# Exploring a minibinder for a DUF2284 protein

The target is a DUF2284 domain-containing protein from Bacillota.

Target sequence: MNDPEALVQTILREGAQNARVVNVCDLVFDSMFRSLCVANSCGRYGKCYTCPPDVGDIDTLMDEARGYDRGVLYQTIWPLEDSFDIEGMQVAGSQHSALSQRIHGYLDKNMLHLSGGGCRLCEVCAKQENKPCRFPGQAIASMSAYGLNVYEAAKLAGLKYVNGANTVTYFGIVFMRDHPNA

Starting binder: QDFDFDFEEFLKDEDFQKLLKAIEYIMKEGEEESGKGYSEDELEEIINVVLVFIFKNGIFDFEFLENFVFRAVRDYRSPDFFSKFKRRLRR

Here is the predicted structure of the unmutated complex.
């Protein structure tokens, strides 16, 4: 699919609350957004193929993303019991990941798909067993792994980062070229 | 109840300093998005809530952290912010 507006409609039909086309040249990338993974506060560093270091060098990934022309930024919005409802955030993250996996099935191989929360295909990544990824081509890396400033992207797209009291918002983006493999 | 971790040991750690700078950057974005402005003392209190929450739960990627910081900045002045925070610390 080489039509960004058609992809927007597909993403909305799959259940995203909003989706917008942006120009990649207007996006903000900064290696600072990898800092939490380096601090290893979540225990995922080196334990997931879509996580540092296996996902790749940050400067290389930012250059890869910058090589695209357009992006379709999408968001999902989920209720929480309160601002500190971590269990609700985790459930919402899983639902966002499932939606992102459905979107992934519509994409051409020349597109780059990133989604908040990173890959959630397996309970324990095959990396921890030193085995090849069990789902080659289906793993979706996070936007922060590529250094994308999601807040600035949302602002550029006219989307709100926080969508009401007691909610959590997750984002994903699909990068596209105007003239793929031409 | 003691919500303050002793962060003085961690202030020397380069990775912890990068985390603090990221949180501070995100807080500025959150102030912009919400239209709220906070004093230095208020920002320090919000940072402490964020750090306690992160270390208590031990499960954050950057998008989770970013989302949480934006909501904390938005909700800090609500009357029940700290009562909800304290409730979640006890589960």
């Amino acid at each position: 699919m080489n039509d960004p507006e058609a992809l927007v409609q597909t993403i909305l039909r799959e259940g995203a609350q909003n989706a917008r086309v942006v120009n990649v040249c207007d996006l903000v990338f900064d290696s600072m957004f990898r800092s939490l993974c380096v601090a290893n506060s979540c225990g995922r560093y080196g334990k997931c193929y879509t996580c540092p270091p296996d996902v790749g060098d940050i400067d290389t990934l930012m250059d890869e993303a910058r090589g695209y022309d357009r992006g379709v930024l999408y968001q999902t919005i989920w209720p929480l019991e309160d601002s500190f409802d971590i269990e609700g955030m985790q459930v919402a993250g899983s639902q966002h990941s499932a939606l992102s996996q459905r979107i992934h099935g519509y994409l051409d191989k020349n597109m780059l798909h990133l989604s908040g929360g990173g890959c959630r295909l397996c309970e324990v990544c095959a990396k921890q067993e030193n085995k090849p990824c069990r789902f080659p081509g289906q793993a979706i890396a996070s936007m922060s792994a590529y250094g994308l400033n999601v807040y600035e992207a949302a602002k550029l797209a006219g989307l709100k980062y926080v969508n009401g009291a007691n909610t959590v918002t997750y984002f994903g983006i699909v990068f596209m070229r105007d003239h793929p493999n031409a | 109840q003691d919500f303050d971790f002793d962060f003085e040991e961690f202030l020397k750690d380069e990775d912890f300093q990068k985390l603090l700078k990221a949180i501070e950057y995100i807080m500025k974005e959150g102030e912009e998005e919400s239209g709220k402005g906070y004093s230095e003392d208020e920002l320090e209190e919000i940072i402490n809530v964020v750090l306690v929450f992160i270390f208590k739960n031990g499960i954050f990627d950057f998008e989770f952290l970013e989302n949480f910081v934006f909501r904390a900045v938005r909700d800090y002045r609500s009357p029940d912010f700290f009562s909800k925070f304290k409730r979640r610390l006890r589960r």

All structures and effects on binding described here are computed predictions, not measurements.

## Glu33Ile/Leu65Lys

What happens when the binder takes Glu33Ile in helix 1 and Leu65Lys in helix 3? The pair is predicted to be very harmful, so the starting design remains the parent, the best design so far.

Glu33 hydrogen-bonds to the backbone of target Tyr161 and Val162. Isoleucine's side chain cannot, and it touches only target Tyr151. Neighbouring binder residues lose hydrogen bonds too. Lys65 adds bonds to target Leu36 and Ser41, which apparently do not compensate.

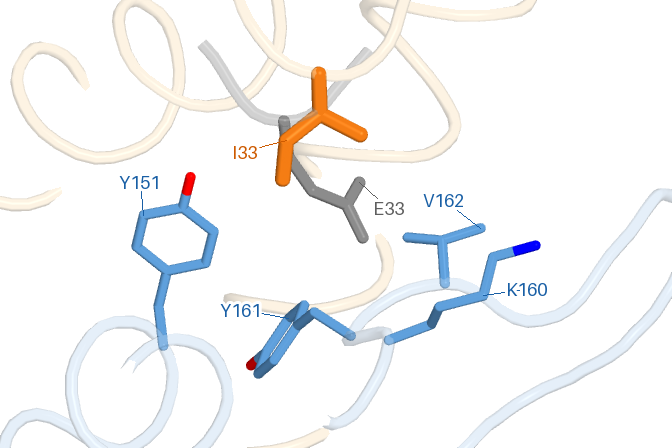
Glu33Ile beside target Tyr151, Lys160, Tyr161 and Val162, with the old side chain gray, the new one orange and target residues blue. Each close-up shows one of several predicted models, with close polar atoms joined by dashes; the text follows the consensus of the predictions, so the two can differ.

## Lys84Asn

Does Lys84Asn in the binder's helix 4 matter? It is predicted to be helpful, and this candidate becomes the parent.

Both side chains rest against target Asp82 and Phe84, and contacts elsewhere shift only a little. A shorter side chain may be easier to accommodate, but the contacts do not explain the gain.

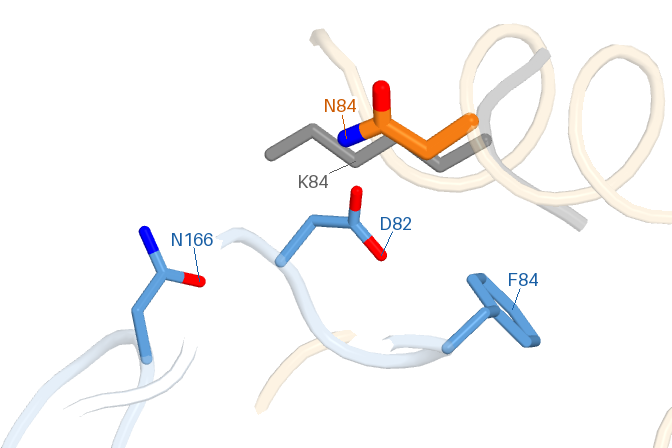
Lys84Asn near target Asp82, Phe84 and Asn166.

## Val49Leu/Phe60Ile

How do Val49Leu in helix 2 and Phe60Ile in a loop fare? Together they are predicted to be harmful, and the parent stays.

Val49 touches target Phe84, whereas the longer leucine finds no stable partner. Ile60 exchanges the phenyl ring's packing on target Ser41 and Cys42 for a backbone hydrogen bond with Cys42. Either loss of packing could be responsible.

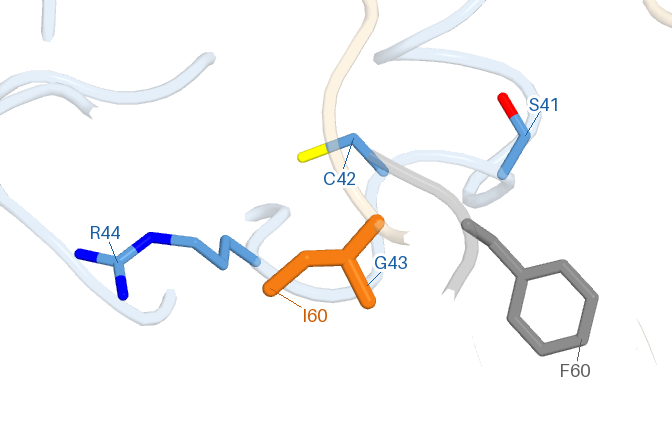
Phe60Ile with target Ser41, Cys42, Gly43 and Arg44.

## Glu33Tyr/Asn84Arg

What follows from Glu33Tyr with Asn84Arg? This candidate is predicted to be very harmful and is dropped.

Tyr33 bonds to the backbone of target Val162 but loses glutamate's hold on Tyr151, Lys160 and Tyr161. Binder Glu29 and Glu32 again lose hydrogen bonds, while Arg84 keeps asparagine's partners. Position 33 is thus the likelier cause, though it is not isolated.

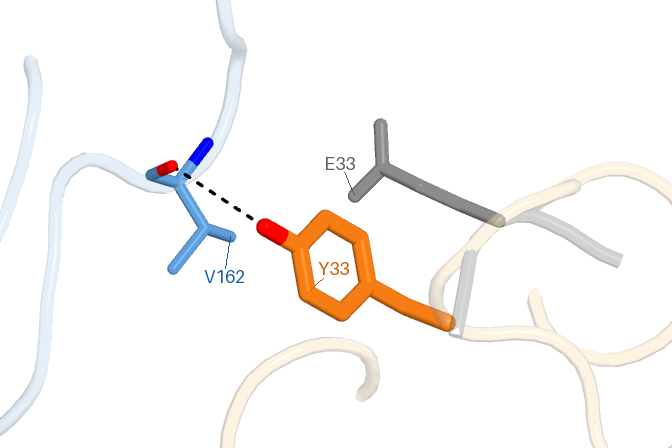
Glu33Tyr by target Val162, with the old binder laid onto the new pose.

## Glu29Gln/Arg74His

What about Glu29Gln in helix 1 and Arg74His in helix 3? The combination is predicted to be helpful and is carried forward.

Gln29 stays on target Tyr151, giving up a hydrogen bond to Asn149 but removing a negative charge near Glu152. His74 trades arginine's bond to the target Gly164 backbone for packing across Val162, Gly164 and Ala165. Less repulsion, a snugger ring, or both may contribute.

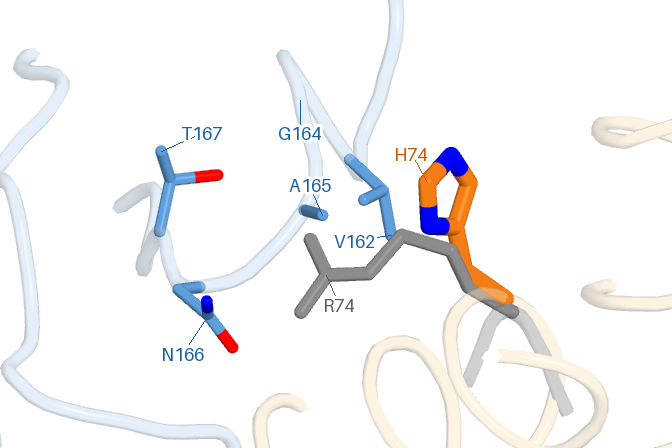
Arg74His among target Val162, Gly164, Ala165, Asn166 and Thr167.

## Phe53Ala/Phe70Tyr

How does the binder respond to Phe53Ala in helix 2 and Phe70Tyr in helix 3? These replacements are predicted to be harmful and are not kept.

Alanine is too short to reach target Phe84 and Ile86, which Phe53 covers. Tyr70 retains target Tyr151 and Tyr161 but loses Val162. Both changes thin the hydrophobic packing, plausibly explaining the result.

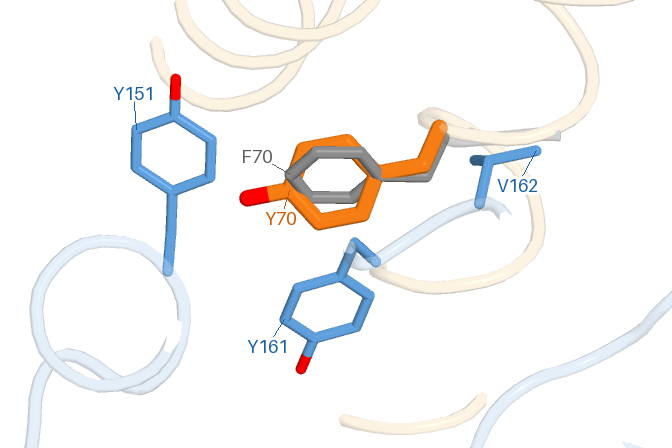
Phe70Tyr against target Tyr151, Tyr161 and Val162.

## Lys18Asp/Phe64Tyr

What do Lys18Asp in helix 1 and Phe64Tyr in helix 3 do? They are predicted to be harmless, with no gain, so the parent is unchanged.

Asp18 leaves target Ala39 and only grazes Leu36. Tyr64 keeps target Met89 and swaps Ile86 and Gln90 for Tyr170 and a hydrogen bond to Arg120. Gains and losses may simply balance.

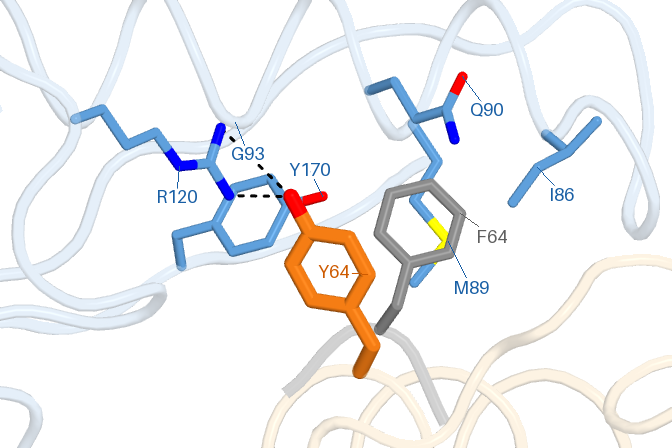
Phe64Tyr with target Ile86, Met89, Gln90, Gly93, Arg120 and Tyr170.

## Glu33Gln/Phe60Ala

Where do Glu33Gln and Phe60Ala lead? The prediction is that they are harmless, and the parent holds.

Unlike isoleucine and tyrosine, glutamine preserves all of Glu33's contacts, including the bonds to the target backbone. Shape and hydrogen bonding therefore seem to matter more than charge. Ala60 touches target Cys42 instead of Ser41, suggesting this loop position needs no ring.

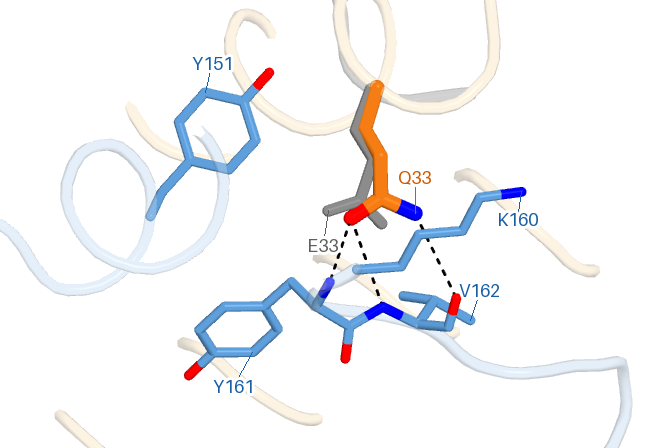
Glu33Gln beside target Tyr151, Lys160, Tyr161 and Val162.

## Phe53Trp/Ile59Tyr

Does pairing Phe53Trp with the loop replacement Ile59Tyr change anything? It is predicted to be harmless but no advance, and is set aside.

Trp53 still covers target Phe84, while Tyr59 moves to target Cys42. Both leave Ile86, so their contacts with it appear dispensable here.

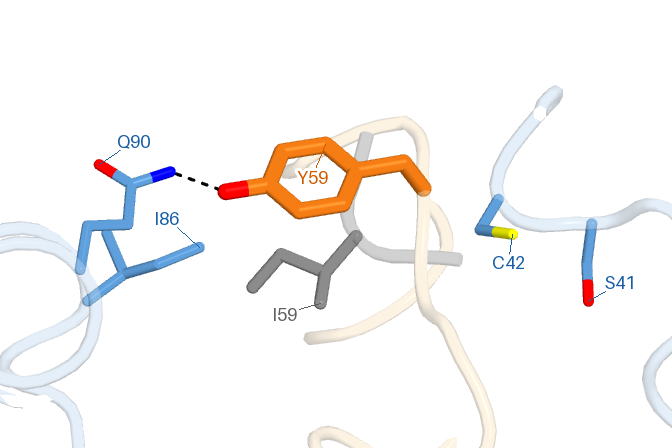
Ile59Tyr near target Ser41, Cys42, Ile86 and Gln90.

## Glu32Ile/Phe53Tyr

What comes of Glu32Ile in helix 1 with Phe53Tyr? This pair is predicted to be harmless, leaving the parent in place.

Ile32 only brushes target Tyr151, losing glutamate's hydrogen bond to it and salt bridge to Lys155, but also the like charge near Glu152. Tyr53 keeps target Phe84 and Ile86 and bonds to the Phe84 backbone. Various aromatic rings seem to serve at 53.

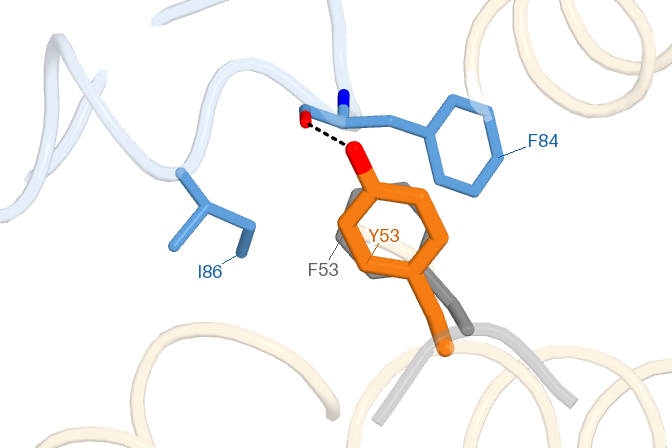
Phe53Tyr against target Phe84 and Ile86.

## Asp15Trp/Glu32Asn

How do Asp15Trp and Glu32Asn, both in helix 1, turn out? They are predicted to be harmless, and neither is adopted.

Tryptophan extends position 15's reach from target Ala39 to Ser41. Asn32, like isoleucine, scarcely meets target Tyr151. Either Glu32's polar contacts are worth little or the added packing offsets their loss.

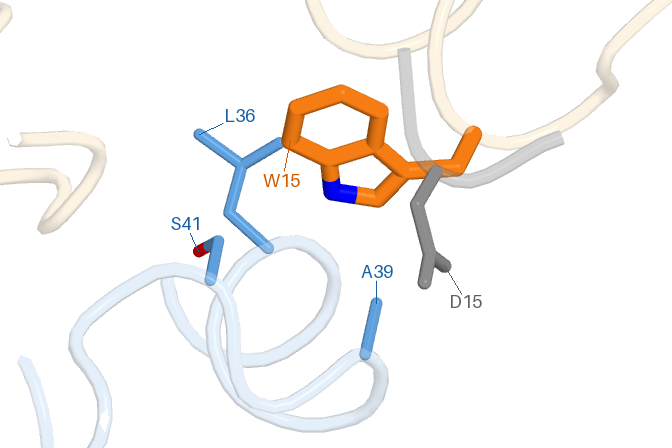
Asp15Trp with target Leu36, Ala39 and Ser41.

## Gln29Glu/Glu66Ser

What if Gln29Glu is combined with Glu66Ser in helix 3? The result is predicted to be harmless, and the parent continues.

Glu29 regains its bond to target Asn149 and its proximity to Glu152. Ser66 touches target Tyr161 without glutamate's hydrogen bond. Tolerance of the reversal hints that His74 mattered more in the earlier gain, though Ser66 clouds the comparison.

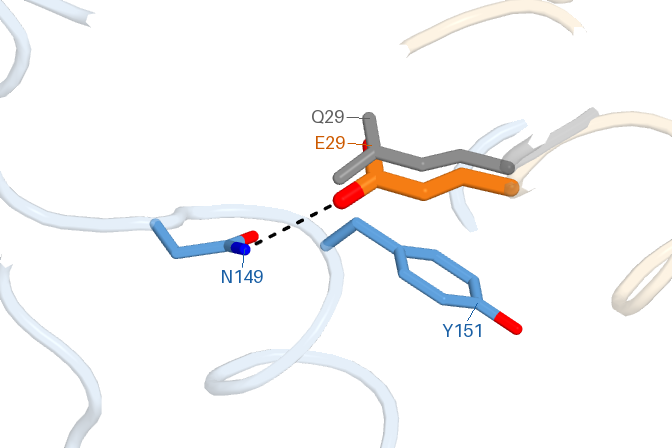
Gln29Glu beside target Asn149 and Tyr151.

## Glu66Trp/Phe81Asn

What is the effect of Glu66Trp with Phe81Asn in helix 4? It is predicted to be very harmful, and the candidate is discarded.

Trp66 lies against target Tyr151 and Tyr161, losing the hydrogen bond to the latter. Serine lost that bond harmlessly, so bulk is the more plausible problem. Asn81 bonds to target Ser83 but offers Phe84 no aromatic ring, which could also be costly. Binder Ile59 and Phe60 lose packing as well.

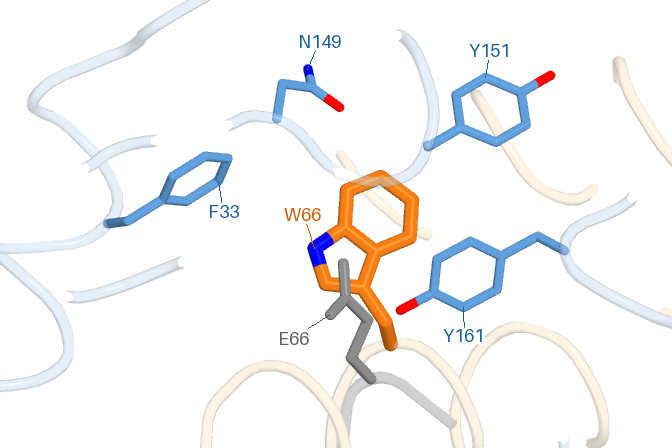
Glu66Trp among target Phe33, Asn149, Tyr151 and Tyr161.

## Gln29Ile/Phe70Leu

How does the binder take Gln29Ile and Phe70Leu? The two are predicted to be harmful, so the parent is retained.

Ile29 still touches target Tyr151, but Leu70 loses it, keeping only Tyr161 and Val162. Tyrosine at 70 also missed one of these partners, suggesting that phenylalanine spans the patch best, although neither replacement was tested alone.

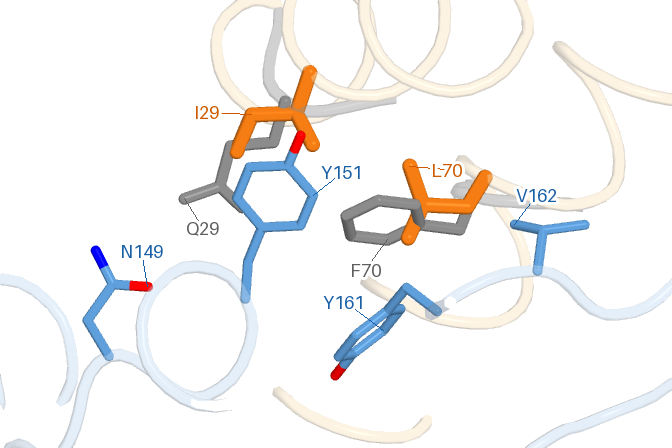
Phe70Leu and Gln29Ile with target Asn149, Tyr151, Tyr161 and Val162.

## Phe10Tyr/Asp15Phe

What do the loop replacement Phe10Tyr and Asp15Phe bring? They are predicted to be helpful, and this candidate becomes the parent.

Position 10 has no lasting target contact with either ring. Phe15 covers target Leu36, Ala39 and Ser41, where aspartate met only Ala39, and binder Glu63 gains a hydrogen bond to target Ser142. Reaching the hydrophobic Leu36, which tryptophan missed, may explain the benefit, but Tyr10 could contribute indirectly.

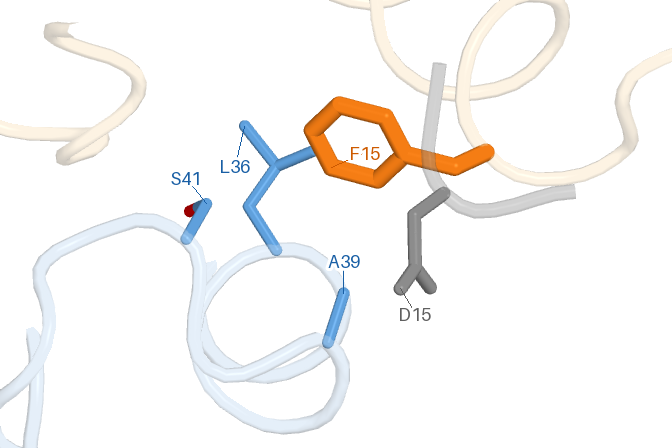
Asp15Phe against target Leu36, Ala39 and Ser41.

## What the target wants

The best design carries Phe10Tyr/Asp15Phe/Glu29Gln/Arg74His/Lys84Asn. It is predicted to bind far better than the start, with a confidently modelled interface.

Final binder: QDFDFDFEEYLKDEFFQKLLKAIEYIMKQGEEESGKGYSEDELEEIINVVLVFIFKNGIFDFEFLENFVFRAVHDYRSPDFFSNFKRRLRR

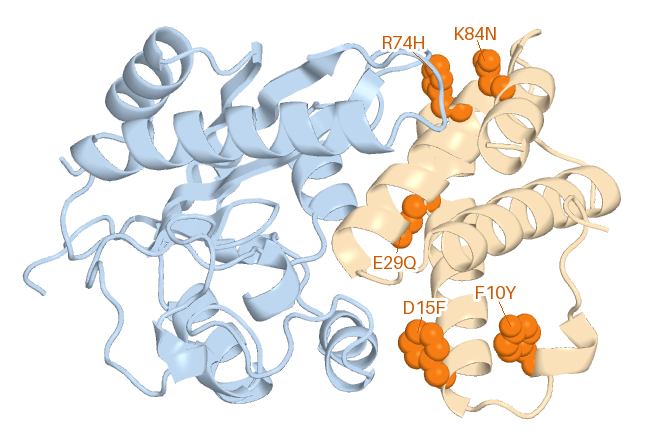
The final complex, with the target pale blue, the binder pale orange and side chains that differ from the start as orange spheres.

Around target Tyr151, Tyr161 and Val162, the predictions favor glutamate or glutamine at binder position 33 for backbone hydrogen bonds, phenylalanine at 70, and a modest polar residue at 66. Histidine suits 74, beside target Gly164 and Ala165.

Around target Phe84, they favor valine at 49, an aromatic ring at 53, phenylalanine at 81 and asparagine at 84. Phenylalanine at 15 suits target Leu36 and Ala39. Binder Glu63, Arg71 and Arg88 supply further modelled polar contacts but are never varied, while positions 32 and 60 appear more forgiving.

The predictions argue against isoleucine or tyrosine at 33, tyrosine or leucine at 70, leucine at 49, alanine at 53, tryptophan at 66 and asparagine at 81. Each warning comes from paired replacements, so individual blame remains an inference.